Changes to a minibinder against a DUF4279 domain

The target was a DUF4279 domain-containing protein from Bacteroidota.

Target sequence: MPINIYLQGTFEKVEWLCDEIWDLPTQIDALETWLEKKGKNLEPNKYVADIGFNIRKDASGGGGILNSKSMAMMGAIEMDVYFSEYPSAK

Starting minibinder sequence: MSRRRERLLARELVRFDGEEALDVELVEVELDDGGYKRTLRISFISVPANAEQIFVSRRANVIIVIFSDGRAVIVRFPPDDRRRRRRR

Backbone model:
């Protein structure tokens, strides 16, 4: 489950990103791109961006970096960000 | 209505210069197969102008906030103690 963007409480779906991608750096890049293109223009609401990642698929690093521009965009639309580490099944 | 498959493990309210900036929660969420995921939830109470990056560790239990002047604030949550109990 890559990136799921929804409204808190109702779980109404807003966007689905990075299908079948589980490495954290690639997912953060995709979220930041989406914020630049579309997310920053949303009216404030109770958004959640839930980034699901798997340690086995995060081959390029020990974690990921969210930049200041993206933090500002998320704050402006009142979006929370979740980092969900899934256990390795195999 | 409410499906409570979550457990709050820890919470840290990150402050800069006495002002509440980030509300960080570590939550354990039960999966459909009976396993668990750990979710680090970040709410932006105020986004400080000099907080340039947030690094999240691959185990989602450490956050490092990096500032424009090179300072860092580290938030570290406890490890998953469930594995420790299963090793008997």
């Amino acid at each position: 489950m890559p990136i799921n963007i929804y409204l808190q409480g109702t779980f109404e779906k807003v966007e689905w990103l990075c299908d079948e991608i589980w490495d954290l750096p690639t997912q953060i890049d995709a979220l930041e791109t989406w914020l630049e293109k579309k997310g920053k223009n949303l009216e404030p609401n109770k958004y959640v961006a839930d980034i699901g990642f798997n340690i086995r698929k995060d081959a390029s690093g020990g974690g990921g970096i969210l930049n200041s521009k993206s933090m500002a965009m998320m704050g402006a639309i009142e979006m929370d960000v979740y980092f969900s580490e899934y256990p390795s099944a195999k | 209505m409410s499906r409570r498959r979550e457990r709050l493990l820890a919470r840290e309210l990150v402050r800069f210069d006495g002002e509440e900036a980030l509300d960080v929660e570590l939550v354990e969420v039960e999966l459909d197969d009976g396993g668990y995921k750990r979710t680090l939830r970040i709410s932006f109470i105020s986004v400080p102008a000099n907080a340039e990056q947030i690094f999240v560790s691959r185990r989602a239990n450490v956050i490092i906030v990096i500032f424009s002047d090179g300072r860092a604030v580290i938030v570290r949550f406890p490890p998953d103690d469930r594995r420790r109990r299963r090793r008997r």

Every structure and every effect on binding described here was computed rather than measured.

1. The first round put phenylalanine in place of the binder's Lys37, valine in place of Arg41 and tyrosine in place of Arg59. The original residues touched target Tyr86, Tyr82 and Ile55 respectively, and the lysine also hydrogen-bonded to Tyr86. Together the changes were predicted to diminish binding greatly. The replacements still touched those partners, but the hydrogen bond disappeared, as did binder Arg38's backbone bond to target Glu85 and binder Leu31's packing against target Tyr86 and Pro87. This end of the interface had probably loosened, and the starting design remained the incumbent.

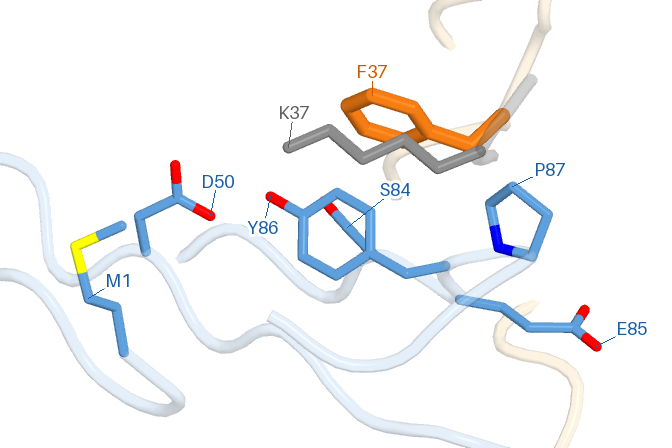
Phenylalanine in place of Lys37 near target Ser84 and Tyr86, with the old side chain gray, the new one orange and target residues blue. In every panel, a dashed line is a polar contact in that particular model; the discussion ignores those that don't recur across predictions.

2. Glutamate was tried in place of Gln53, which rested against target Ile65. Predicted binding was essentially unchanged, and the incumbent stayed. Glutamate kept the contact, perhaps because it has nearly the same shape as glutamine.

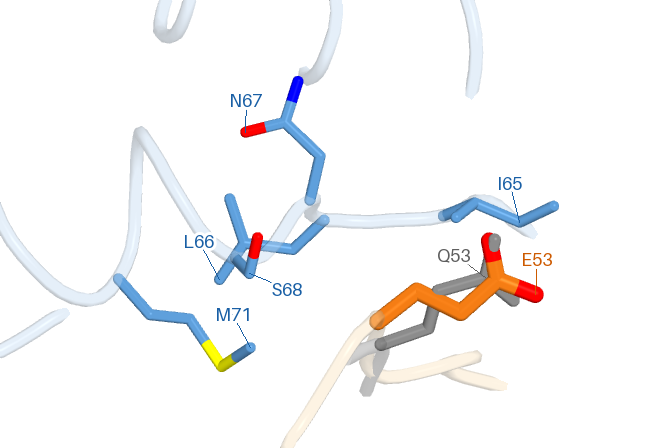
Glutamate in place of Gln53, with target Ile65, Leu66 and Asn67.

3. This round combined valine in place of Leu31, lysine in place of Ile42 and serine in place of Glu52. Leu31 lay against target Tyr86 and Pro87, Ile42 paired its backbone with target Val81 while touching Val81 and Phe83, and Glu52 made a backbone bond to target Ser68. The combination was predicted to diminish binding sharply and was discarded. The variant could not be placed reliably on the target. A charge among nonpolar residues at position 42 was a plausible cause, although this round could not separate the changes.

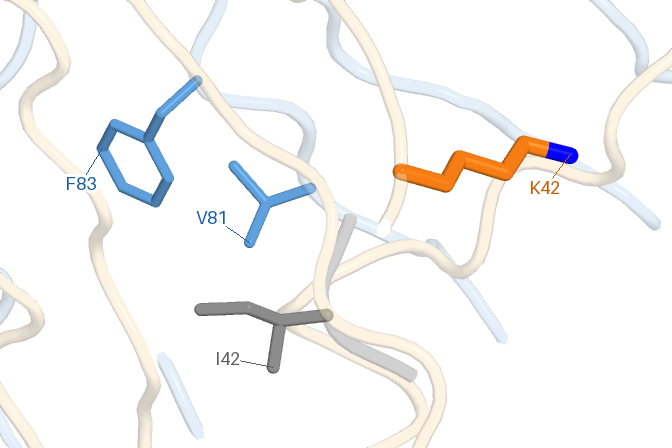
Lysine in place of Ile42, overlaid on the incumbent's pose beside target Val81 and Phe83.

4. Glutamine went in place of Ile42, the strand residue lying against target Val81 and Phe83. The change was predicted to diminish binding, so isoleucine stayed. Glutamine preserved the backbone bond and packing with Val81 but lost Phe83, suggesting that a polar amide suited this oily surface less well than a branched hydrocarbon.

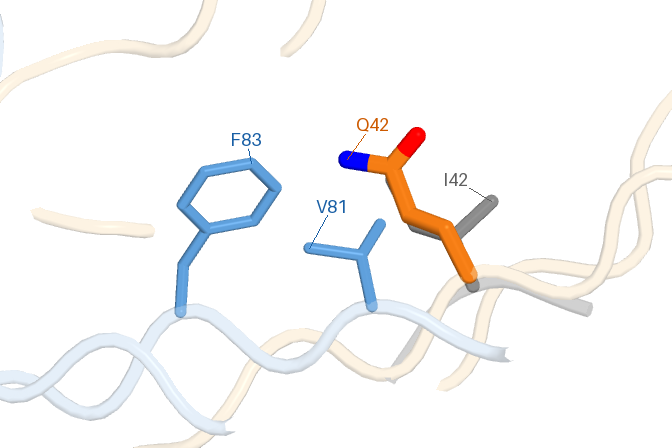
Glutamine in place of Ile42, with target Val81 and Phe83.

5. Next came isoleucine in place of Val56, which paired its backbone with target Gly64 and touched target Phe83. Modelled binding stayed about level, and valine was retained. Both contacts survived, so the extra carbon apparently fitted without adding anything useful.

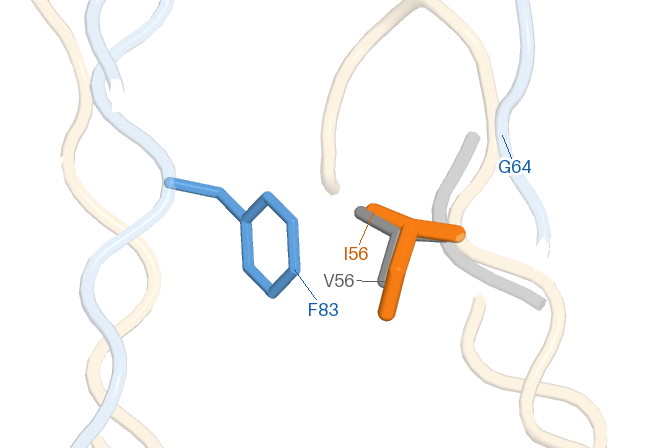
Isoleucine in place of Val56, with target Gly64 and Phe83.

6. Tyrosine was put in place of Phe44, whose ring sat among target Met71, Met74 and Val81. This single change was predicted to diminish binding severely and was dropped. The new ring touched the same residues, so the contacts did not explain the loss. One possibility was the cost of taking its hydroxyl out of water and into nonpolar surroundings.

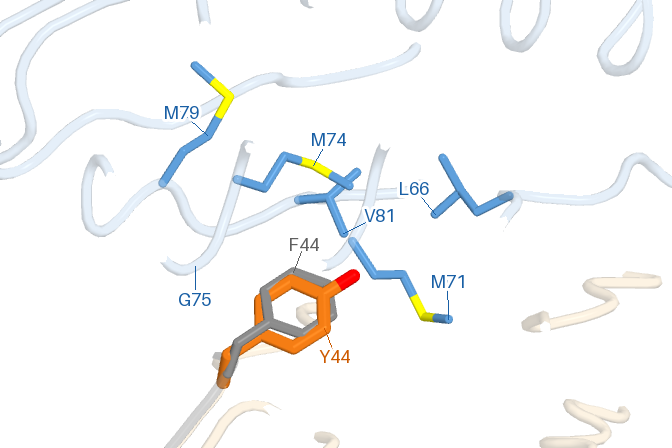
Tyrosine in place of Phe44, with target Leu66, Met71, Met74 and Val81.

7. The binder received isoleucine in place of Leu9, proline in place of Glu12 and aspartate in place of Arg58. The first two positions had no consistent target contact, while Arg58, in a loop, touched target Gly62. The set was predicted to boost binding, and all three changes passed into a new incumbent. Asp58 packed against target Ile55 and Gly62, paired its backbone with Gly62 and hydrogen-bonded to the backbone of Gly63. Elsewhere, binder Asp80 came near the similarly charged target Glu85. A closer fit to the target's glycine-rich stretch, where the backbone is easy to approach, may have explained the gain, but none of the changes was tested alone.

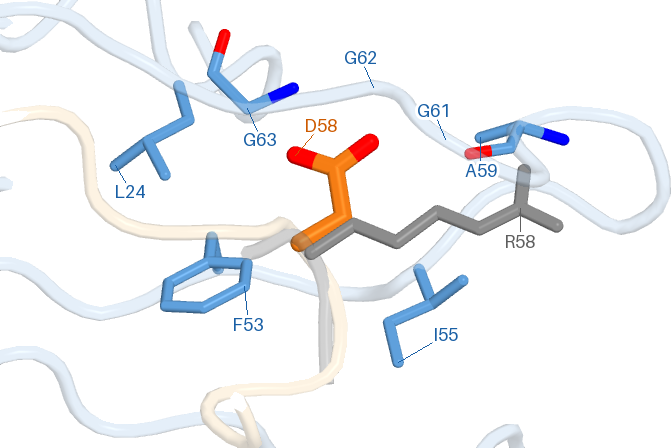
Aspartate in place of Arg58, with target Ile55, Gly62 and Gly63.

8. Lysine was tested in place of Arg41, which leaned on target Tyr82. The prediction showed no real difference in binding, and the incumbent stood. Lysine lay against the same ring, suggesting that either long side chain could supply the packing.

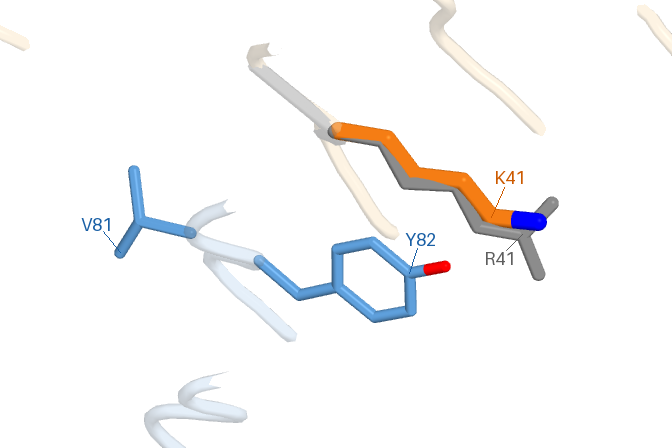
Lysine in place of Arg41, with target Val81 and Tyr82.

9. This round introduced threonine in place of Ser43, arginine in place of Phe44 and methionine in place of Phe55. Ser43 hydrogen-bonded to target Asp80, Phe44 contacted target Leu66, Met71, Met74 and Val81, and Phe55 covered target Gly62, Gly63 and Ile65. Predicted binding was greatly diminished, and none of the changes was kept. Thr43 touched Asp80 without the hydrogen bond, Arg44 merely grazed that same target residue, and Met55 retained only Ile65. Binder Ile45 gained contact with target Met71. Withdrawing the ring at position 44 from its hydrophobic patch was probably costly, though the other changes may have contributed.

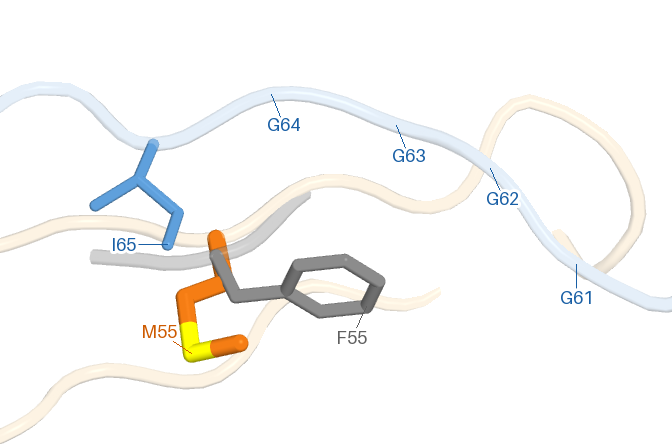
Methionine in place of Phe55, with target Gly62, Gly63 and Ile65.

10. Lysine in place of Leu40 was combined with serine in place of Ala51 and arginine in place of Glu52. Leu40 and Glu52 made backbone bonds to target Phe83 and Ser68 respectively, while Ala51 brushed target Ser68 and Met71. These changes were predicted to diminish binding markedly and were set aside. No dependable bound arrangement emerged, leaving the cause uncertain. A charge near target Phe83 could have disturbed the strand pairing, as could the changes near Ser68.

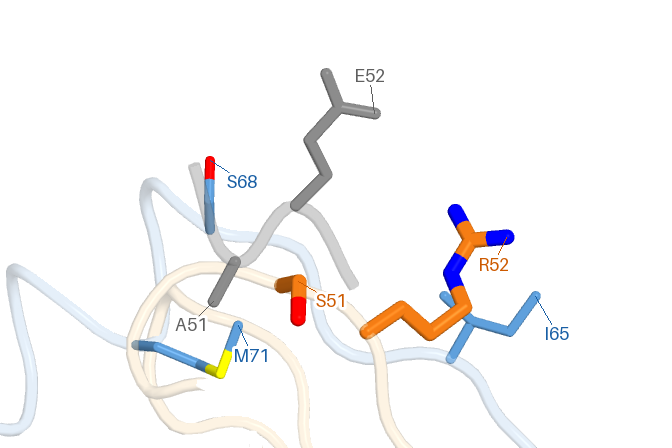
Arginine in place of Glu52 and serine in place of Ala51, overlaid on the incumbent's pose with target Ile65, Ser68 and Met71.

11. Lysine in place of Ile42, the neighbour of target Val81 and Phe83, was now tried alone. It was predicted to diminish binding steeply, and the incumbent was retained. Again the model offered no trustworthy complex. Lysine alone could thus have accounted for the result of round 3, and together with the milder loss from glutamine it suggested a site that tolerated polarity poorly and positive charge even less.

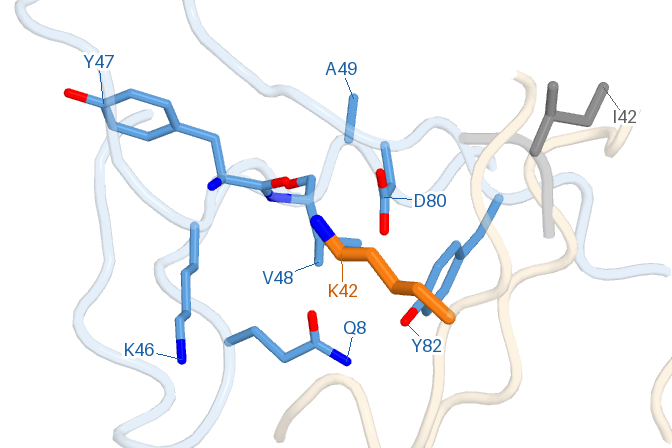
Lysine in place of Ile42, overlaid on the incumbent's pose, with target residues including Asp80 and Tyr82.

12. The next variant carried methionine in place of Leu40, phenylalanine in place of Ile42 and glycine in place of Ala51. Leu40 and Ile42 paired with the backbones of target Phe83 and Val81, Ile42 also packed against both, and Ala51 lightly touched target Ser68 and Met71. Computed binding diminished greatly, so the variant was abandoned. The contacts at positions 40 and 42 persisted and Gly51's backbone bonded to target Ser68, but binder Asp58 lost its bond to target Gly63. These small shifts hardly explained the loss. Crowding by the larger ring or added flexibility from glycine might have played a part.

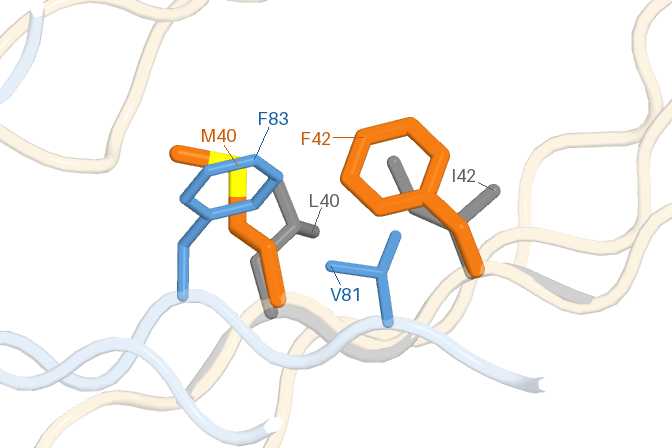
Phenylalanine in place of Ile42 and methionine in place of Leu40, with target Val81 and Phe83.

13. Leucine was introduced in place of Ala60, a loop residue with no lasting target contact. The change was predicted to boost binding, and this variant became the incumbent. Leu60 reached target Phe53 and Phe83, and binder Leu40 now also packed against Phe83, although binder Asp58 gave up its bond to target Gly63. The longer hydrocarbon probably covered aromatic surface that alanine's methyl group could not reach.

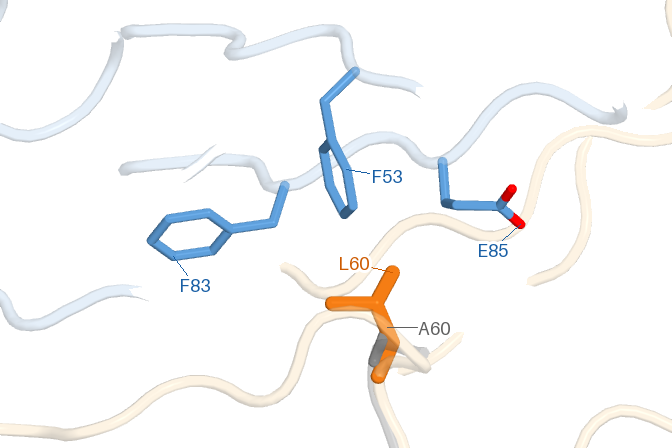
Leucine in place of Ala60, with target Phe53, Phe83 and Glu85.

14. Tryptophan went in place of Phe55, which lay across target Gly62, Gly63 and Ile65. Binding was predicted to remain much the same, and phenylalanine stayed. Tryptophan covered the same residues, so either flat ring seemed adequate for this stretch.

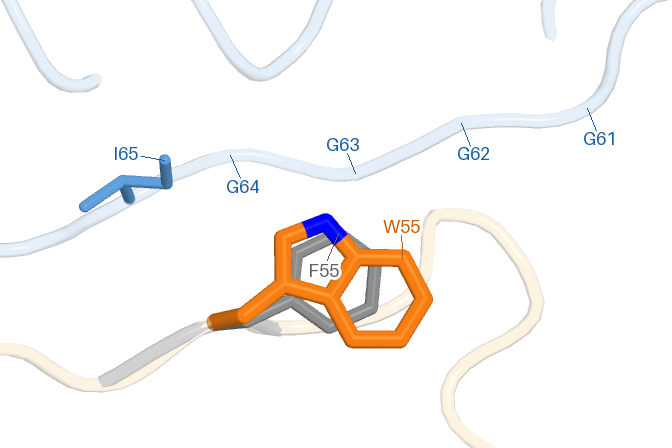
Tryptophan in place of Phe55, with target Gly62, Gly63 and Ile65.

15. Isoleucine in place of Val56 was tried again, now with binder Leu60 present and the valine still contacting target Gly64 and Phe83. The change had no clear effect on predicted binding and was not adopted. Both contacts held, and binder Ala51 gained a backbone hydrogen bond to target Ser68. Position 56 appeared to accept either branched side chain.

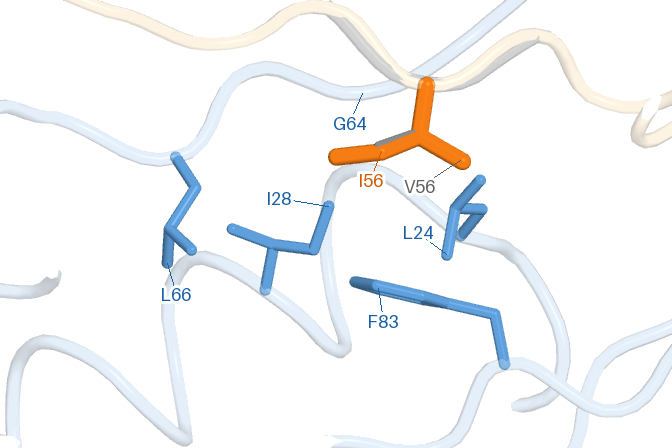
Isoleucine in place of Val56, with target Gly64, Leu66 and Phe83.

16. Glutamate was put in place of Arg38, whose backbone paired with target Glu85. This reversal of charge was predicted to diminish binding, and arginine was kept. The backbone bond remained, but the new carboxylate sat close to that of Glu85. Their repulsion probably outweighed any benefit from binder Asp58 regaining its bond to target Gly63 and binder Asp80 no longer lying near Glu85.

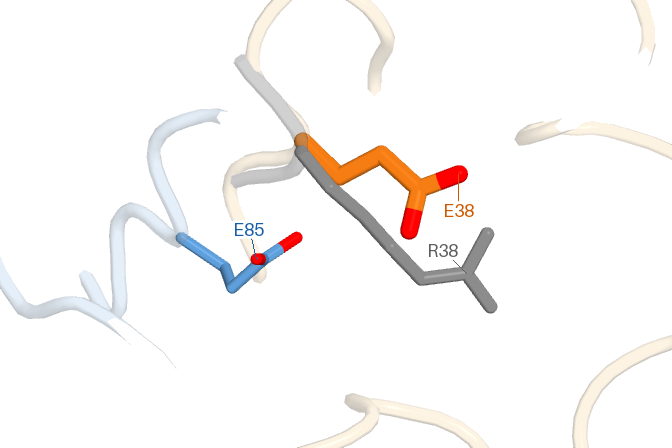
Glutamate in place of Arg38, with target Glu85.

The best design overall was the incumbent from round 13. Its Ile9, Pro12, Asp58 and Leu60 were together predicted to boost binding greatly over the starting design, and its interface was modelled with confidence. In that complex, binder Asp58 formed a salt bridge with target Arg56, and binder Arg82 formed one with target Glu85.

Final sequence: MSRRRERLIARPLVRFDGEEALDVELVEVELDDGGYKRTLRISFISVPANAEQIFVSDRLNVIIVIFSDGRAVIVRFPPDDRRRRRRR

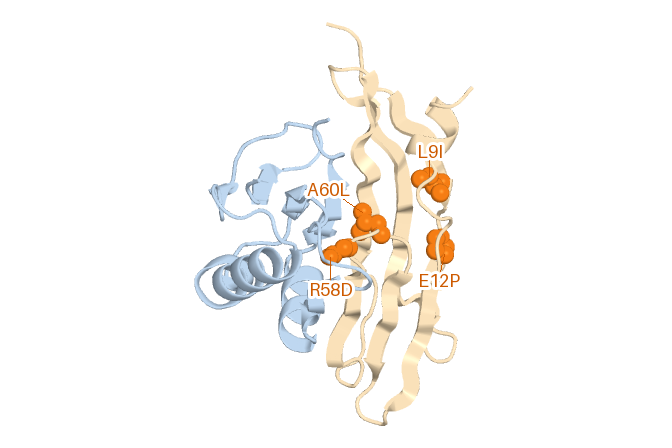
The whole final complex, with the target pale blue, the binder pale orange and the side chains that differ from the start as orange spheres.

The predictions favored a binder that paired two strands with the target's backbone: binder positions 38, 40 and 42 along target Glu85, Phe83 and Val81, and positions 52, 54 and 56 along target Ser68, Leu66 and Gly64. On that frame they favored nonpolar side chains, namely isoleucine at 42, phenylalanine at 44 against target Met71 and Met74, and leucine at 60 against target Phe53 and Phe83. Aspartate at 58 appeared to suit the target's loop, although it was never tested alone. There was latitude for arginine or lysine at 41, glutamine or glutamate at 53, phenylalanine or tryptophan at 55, and valine or isoleucine at 56. The predictions argued against polar or charged side chains at 42, a hydroxyl on the ring at 44, and a negative charge at 38 beside target Glu85.